# Editing a nanobody against a DUF4160 domain protein

The target is a DUF4160 domain-containing protein from Longimicrobium sp.

Target sequence: MPTVLRVADFAFSFYSNEHEPAHVHATNGDGTAVIEIQTGRIMQELGQIRKKDVRRAVVLVAEHKDQLQSAWTDFAFRRGARK

Starting nanobody, numbered sequentially along the chain: QVQLQESGGGLVQAGGSLRLSCAASERSSSISGRGWFRQGPGKEREFAAAISWSGGSRYYADSVKGRFTISRDNDKNTVYLQMNSLKPDDTAVYYCAALDLGKRSTSDDFSDGFYWGQGTQVTVSS

Predicted structure:
């Protein structure tokens, strides 16, 4: 999926997961934290991402929440049409 | 539950204009965006336009960009689609939709994250 935000060493992107609330994948060199955009809840940790980096990703999601919610809106509307 | 009511559809000649409206029954803080889809004869449903709740960002399909304008009236809890320079290819049932950030799907269909209107027919004659 294309990157919707790059901040620090993270790339933030969306994936198709129709069974989950709106979320973003924050990926660095070690792995990925999957974070619910509205609440900042950690939904999943993938690979070898360090706990300090997961905490940093949660903070970045909160700081960029409006941008991520708008990007999710665009993503979701385009995906809804394909189904 | 949010209920959506479309209005403003009808028959119009090519080159003409229509304004669609979509009123929502209530506000919800989990609604991140409102927008429009359309489904033409024999075609799959396609995205037309959306407006995000936060910041008011507007998004358009390439096929309508420059001709359609989405806007909102927060006091009336209503979203509008101004459709100018209409072409026969714009003939479709137009559906409004509201995206709920917290809504969970019980199916494989991504559209389960939306509340949907009943649809309004727009017919553009040549």
């Amino acid at each position: 999926m294309p990157t919707v935000l790059r901040v620090a060493d993270f790339a933030f992107s969306f994936y198709s997961n129709e069974h989950e609330p709106a979320h973003v994948h924050a990926t660095n060199g070690d792995g990925t934290a999957v974070i619910e955009i509205q609440t900042g809840r950690i939904m999943q940790e993938l690979g070898q991402i360090r706990k300090k980096d997961v905490r940093r990703a949660v903070v970045l999601v909160a700081e960029h929440k409006d941008q991520l919610q708008s990007a999710w809106t665009d993503f979701a509307f385009r995906r809804g049409a394909r189904k | 539950q949010v209920q959506l009511q479309e209005s403003g559809g009808g028959l119009v000649q090519a080159g003409g204009s229509l304004r669609l409206s979509c009123a929502a029954s209530e506000r919800s803080s989990s609604i991140s965006g409102r927008g429009w889809f359309r489904q033409g004869p024999g075609k799959e449903r396609e995205f037309a336009a959306a407006i995000s709740w936060s910041g008011g960002s507007r998004y358009y399909a390439d096929s309508v960009k420059g001709r359609f304008t989405i806007s909102r009236d927060n006091d009336k809890n209503t979203v509008y689609l101004q459709m100018n320079s209409l072409k026969p290819d714009d003939t479709a049932v137009y559906y409004c939709a509201a995206l709920d950030l917290g809504k969970r799907s019980t199916s494989d269909d991504f559209s389960d994250g939306f509340y949907w209107g009943q649809g309004t027919q727009v017919t553009v004659s040549s």

All structures and binding effects here are computed, and would need experiments to confirm them.

1. What does D108->Q do in the nanobody's CDR3? Predicted affinity is about the same. D108 sits near the like-charged E18 of the target, while glutamine makes no lasting contact. Any repulsion relieved seems minor, or is offset by other shifts, and the starting design remains the baseline.

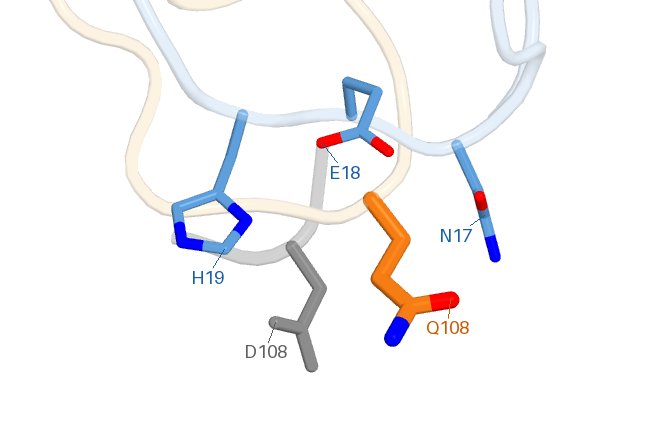
D108->Q near target N17, E18 and H19, with the old side chain gray, the new one orange and target residues blue. Here and below, any dashes link polar atoms that lie close in one sampled model; the text follows the consensus of the predictions, so the two can differ.

2. How do L101->T and F110->N fare together in CDR3? The design ranks worse and is dropped. L101 rests against target A22, Q38, Q69 and W72, and F110 against E18, W72, A76 and R79. With smaller, polar replacements, the model cannot place the binder reliably. Lost hydrophobic packing is a plausible cause, though either edit could be responsible.

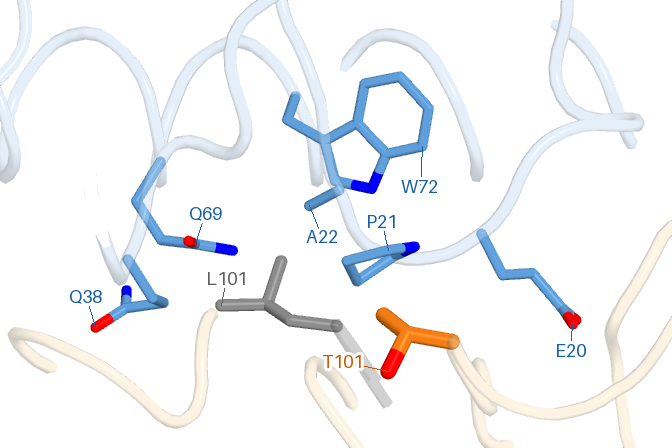
L101->T among target A22, Q38, Q69 and W72.

3. What about G55->L in CDR2? Predicted affinity is much higher. The glycine has no consistent contact, whereas leucine lies against D66 and S70 on a target helix, and the binder's neighboring S54 also settles against D66. The new side chain probably covers previously unused surface, showing that polar residues can offer room for packing too. This becomes the baseline.

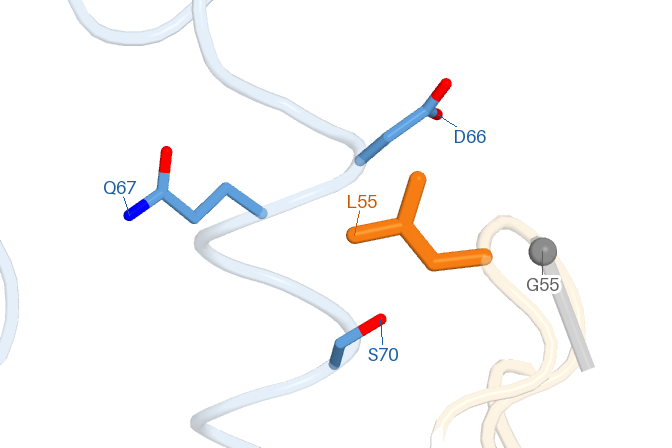
G55->L beside target D66, Q67 and S70.

4. What happens with A50->V and S52->I, both in CDR2? The pair is expected to reduce affinity sharply, so the baseline stays. Valine still meets target F77, and isoleucine still meets S70 and T73, but it cannot make serine's hydrogen bond to S70. Backbone-mediated bonds from binder S32 to target T73 and binder Y59 to target S70 also disappear. The branched side chains may crowd a close fit.

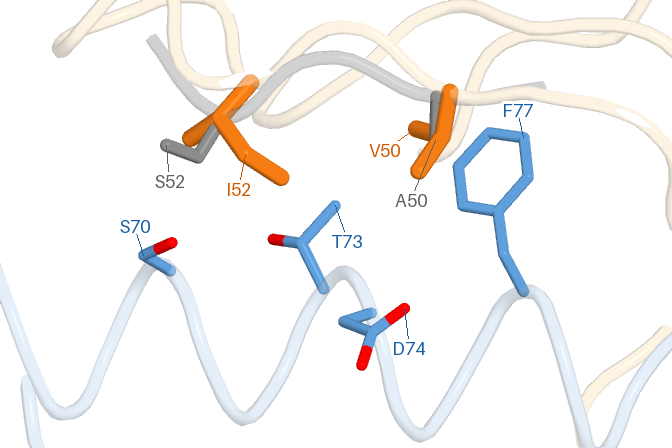
S52->I and A50->V facing target S70, T73, D74 and F77.

5. How does the model judge R34->M in CDR1 with S105->A in CDR3? The edits are predicted to be harmless, but bring no gain and are left out. Position 34 only grazes target F77 either way. Alanine loosens serine's contact with target H19, while binder R104 gains a hydrogen bond to that residue's backbone, perhaps compensating.

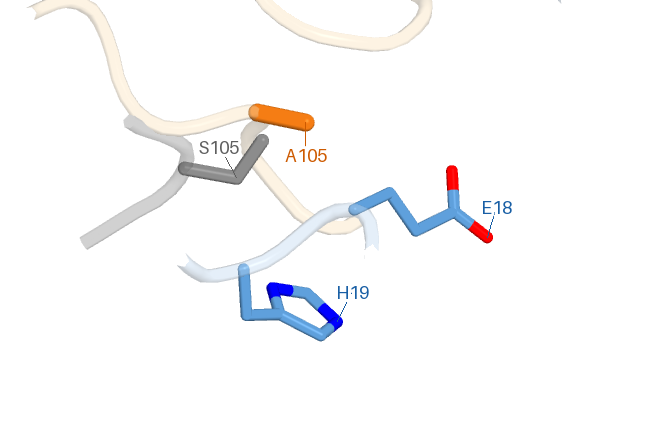
S105->A beside target E18 and H19.

6. What comes of A50->D in CDR2 with L99->M in CDR3? This design is far less likely to bind, by the model, and is discarded. In the baseline, A50 touches target F77, and L99 nestles among W72, T73, A76 and F77. The variant has no dependable modelled pose. Burying a charge against an aromatic ring could be costly, but the methionine may contribute too.

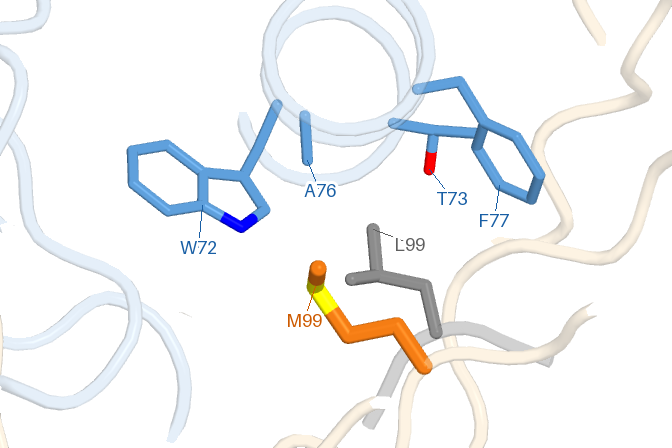
L99->M laid onto the baseline's pose, with target W72, T73, A76 and F77.

7. How do the CDR1 edits S32->Y and G33->R turn out? They rank far worse and are not kept. Binder S32 hydrogen-bonds to target T73, and G33 sits at the edge of T73 and F77. The model finds no convincing arrangement for the variant, possibly because two large neighbors cannot both fit so near the helix.

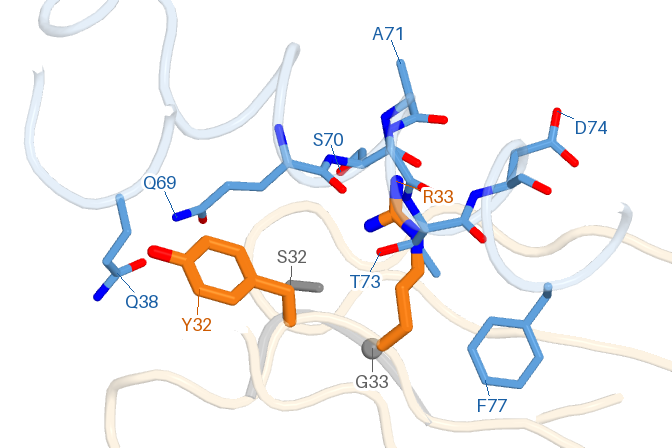
G33->R and S32->Y laid onto the baseline's pose, near target Q69, W72, T73 and F77.

8. What is the effect of S57->N in CDR2 with G113->L in CDR3? Together they are expected to enhance affinity, and they join the baseline. Where serine only brushes target S70, the longer asparagine forms a hydrogen bond, and binder Y59 gains a bond there too. Leucine adds a light touch on target W72 that glycine lacks. Either change could supply the benefit.

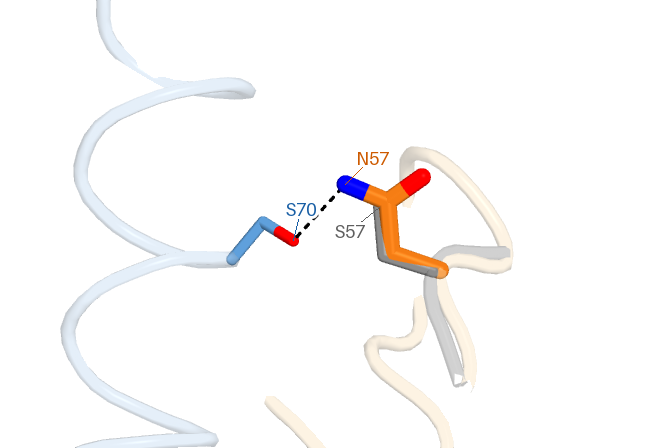
S57->N beside target S70.

9. Where does L101->I in CDR3 leave the design? It ranks about level, so leucine stays. Isoleucine preserves the backbone hydrogen bond with target A22 and the packing against A22, Q38 and Q69, and also reaches I37. This site appears to accept either shape of a similarly sized hydrophobic side chain.

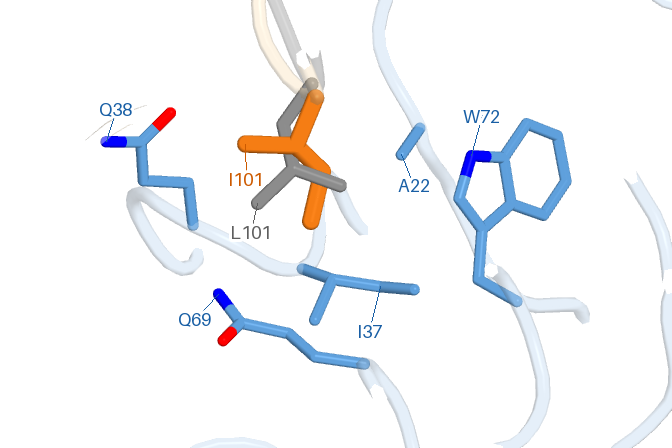
L101->I among target A22, I37, Q38, Q69 and W72.

10. What follows from S32->R in CDR1 and S105->K in CDR3? Predicted affinity hardly moves, and the baseline holds. Arginine gives up serine's hydrogen bonds to target T73, and binder N57 and Y59 each lose a bond to target S70. Lysine, however, bonds to the backbone of target S16 and E18 and leans on H19. Gains and losses may cancel, and position 32 evidently can take a large residue in this setting.

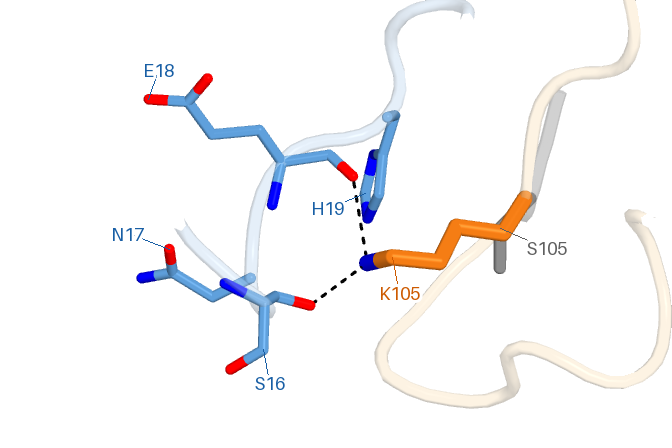
S105->K along target S16, N17, E18 and H19.

11. How about T106->S with D108->H in CDR3? The design is about as likely to bind as the baseline, by the model, and is set aside. Serine loses threonine's faint contact with target H19. Histidine trades aspartate's glancing contacts with S16 and N17 for packing and a hydrogen bond with H19. These added contacts bring no net predicted benefit.

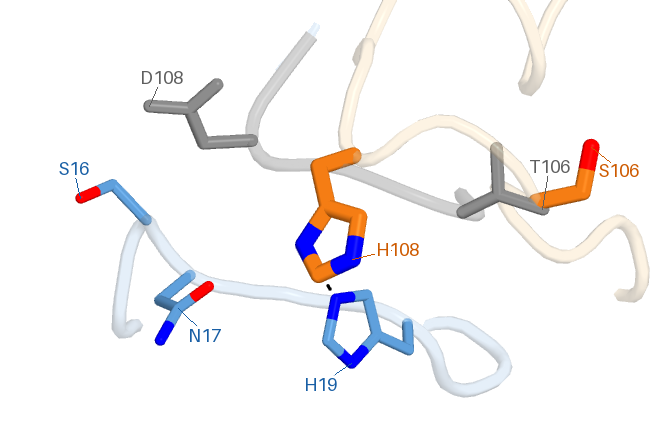
D108->H and T106->S near target S16, N17 and H19.

12. What does S111->G do in CDR3? It is predicted to be harmless, with no advantage, so serine remains. Both residues merely skim target G80, which suggests the hydroxyl contributes little to the interface.

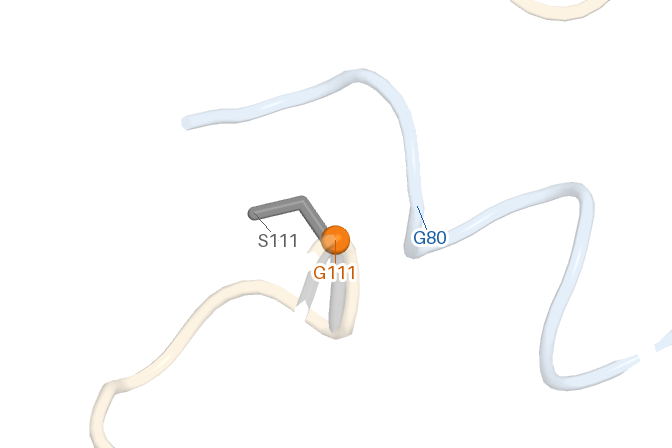
S111->G beside target G80.

13. What results from A50->V in CDR2 with L101->E in CDR3? Predicted affinity is lower, and neither edit is kept. Valine still touches target F77. Glutamate gains a hydrogen bond to target Q69 but loses leucine's packing and its backbone bond with A22, while binder S54 lets go of target D66. A charge may suit this site poorly, though A50->V, also present in design 4, could share the blame.

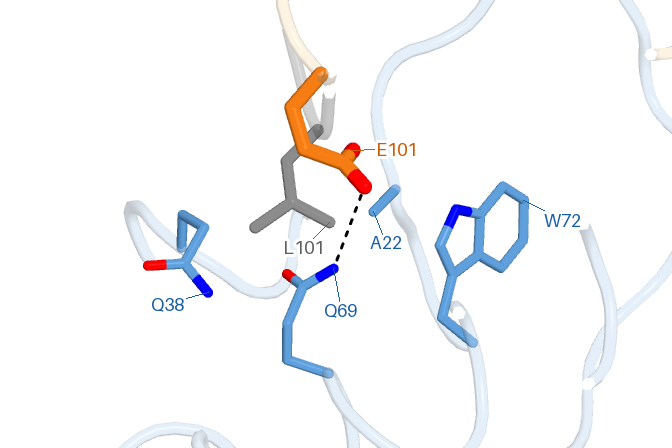
L101->E among target A22, Q38, Q69 and W72.

14. How does S107->G fare in CDR3? The ranking is essentially unchanged, as is the baseline. Serine and glycine both sit at the fringe of target E18 and H19, so there is probably little side-chain interaction to lose.

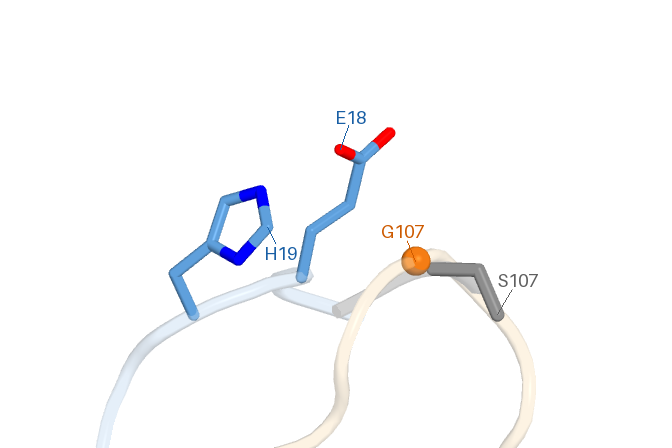
S107->G near target E18 and H19.

15. What do G33->D in CDR1 and Y59->S in CDR2 do together? They are predicted to be harmful and are dropped. Aspartate gains a hydrogen bond to target T73, but binder S32 loses its own bonds there. Serine bonds to target D74, giving up tyrosine's ring contact with D74 and its bonds to S70. The new polar contacts seem a poor exchange for those displaced.

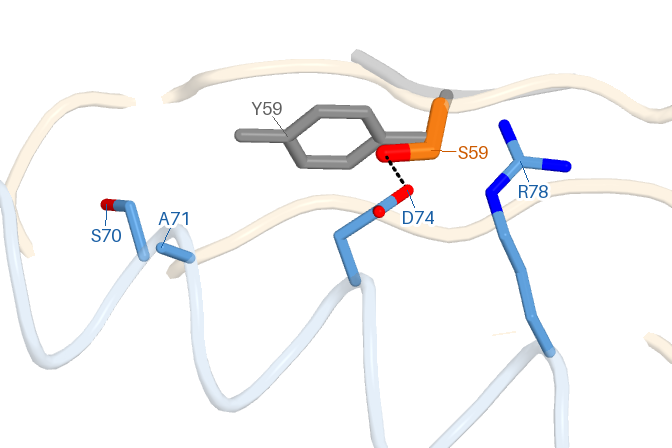
Y59->S near target S70, A71, D74 and R78.

16. And G35->D in CDR1 with Y59->R in CDR2? Predicted affinity is far lower, so the baseline stands. Binder G35 lies just within reach of target F77, and Y59 spans target S70 and D74. With no reliable pose for the variant, the cause is uncertain. Aspartate may fit badly beside F77, and arginine may be unable to replace the tyrosine ring, despite the acidic D74 nearby.

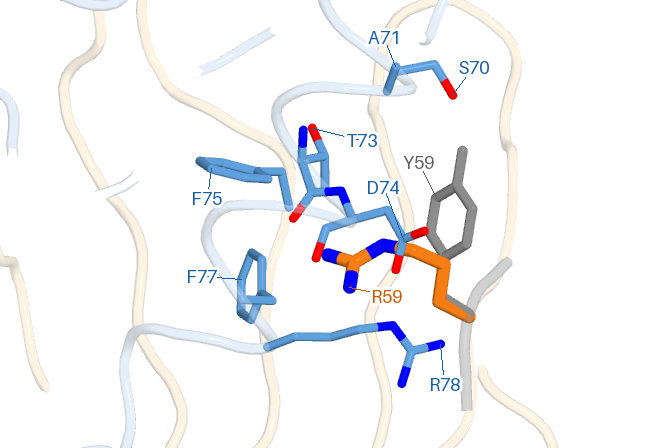
Y59->R laid onto the baseline's pose, near target S70, D74, F77 and R78.

17. What happens with D108->G and D109->Y in CDR3? The design is more likely to bind, by the model, and becomes the baseline. Position 108 exchanges weak contacts with target S16 and N17 for a backbone hydrogen bond to H19. Position 109 shifts from target R82 to K83, whose long side chain can suit an aromatic ring. Glycine's flexibility or tyrosine's surface may help; removing the charge at 108 gave no net gain in designs 1 and 11.

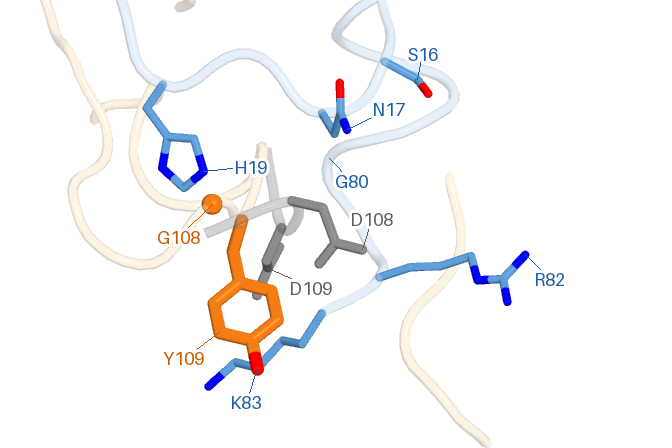
D109->Y and D108->G with target S16, N17, H19, R82 and K83.

18. What does the CDR2 reversal N57->S do? It ranks about the same, and asparagine is retained. Serine loses the hydrogen bond to target S70, and binder Y59 and S54 lose bonds to target S70 and D66, respectively. These bonds appear dispensable here, hinting that G113->L mattered more in design 8, although that edit is never tested alone.

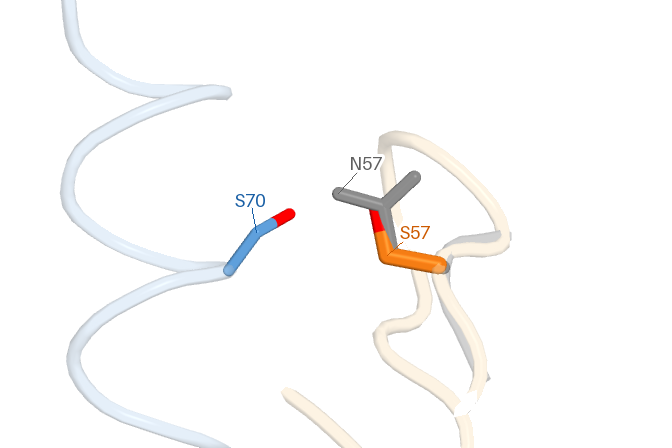
N57->S beside target S70.

19. How does S30->R in CDR1 turn out? It is predicted to be neutral and is not adopted. Arginine, like serine, makes only passing contact with target Q38. Some hydrogen bonds elsewhere disappear, including binder G108's to target H19, so the contacts do not readily explain the level result.

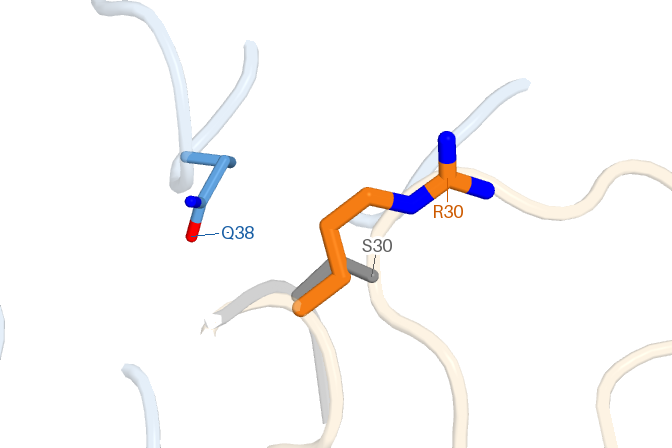
S30->R near target Q38.

The best design overall is design 17, which carries G55->L, S57->N, G113->L, D108->G and D109->Y. It ranks far better than the start, and its interface is modelled with confidence.

Final sequence: QVQLQESGGGLVQAGGSLRLSCAASERSSSISGRGWFRQGPGKEREFAAAISWSLGNRYYADSVKGRFTISRDNDKNTVYLQMNSLKPDDTAVYYCAALDLGKRSTSGYFSDLFYWGQGTQVTVSS

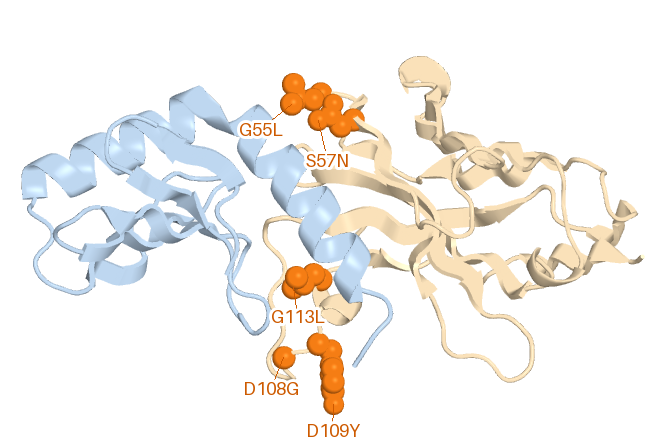
The whole final complex, with the target pale blue, the binder pale orange and side chains that differ from the start as orange spheres.

For this target, the predictions favor hydrophobic cover over W72, A76 and F77, supplied by binder F37, F47, A50, L99, F110 and F114. They also favor leucine or isoleucine at binder position 101, against target A22, Q38 and Q69. Along the helix, binder S52 and Y59 provide hydrogen bonds and close packing around target S70, and leucine at 55, beside target D66 and S70, gives the clearest single-edit gain.

At the edges, binder R104 forms a salt bridge with target E20, and the model prefers glycine at 108 paired with tyrosine at 109. Binder positions 30, 107 and 111 tolerate the edits tried, and extra hydrogen bonds do not reliably raise predicted affinity.

The predictions argue against adding bulk or charge at binder positions 33, 35 and 50 near target F77, putting isoleucine at 52, making 101 or 110 polar, and replacing Y59. Each of these warnings comes from paired edits, so the individual culprits remain uncertain.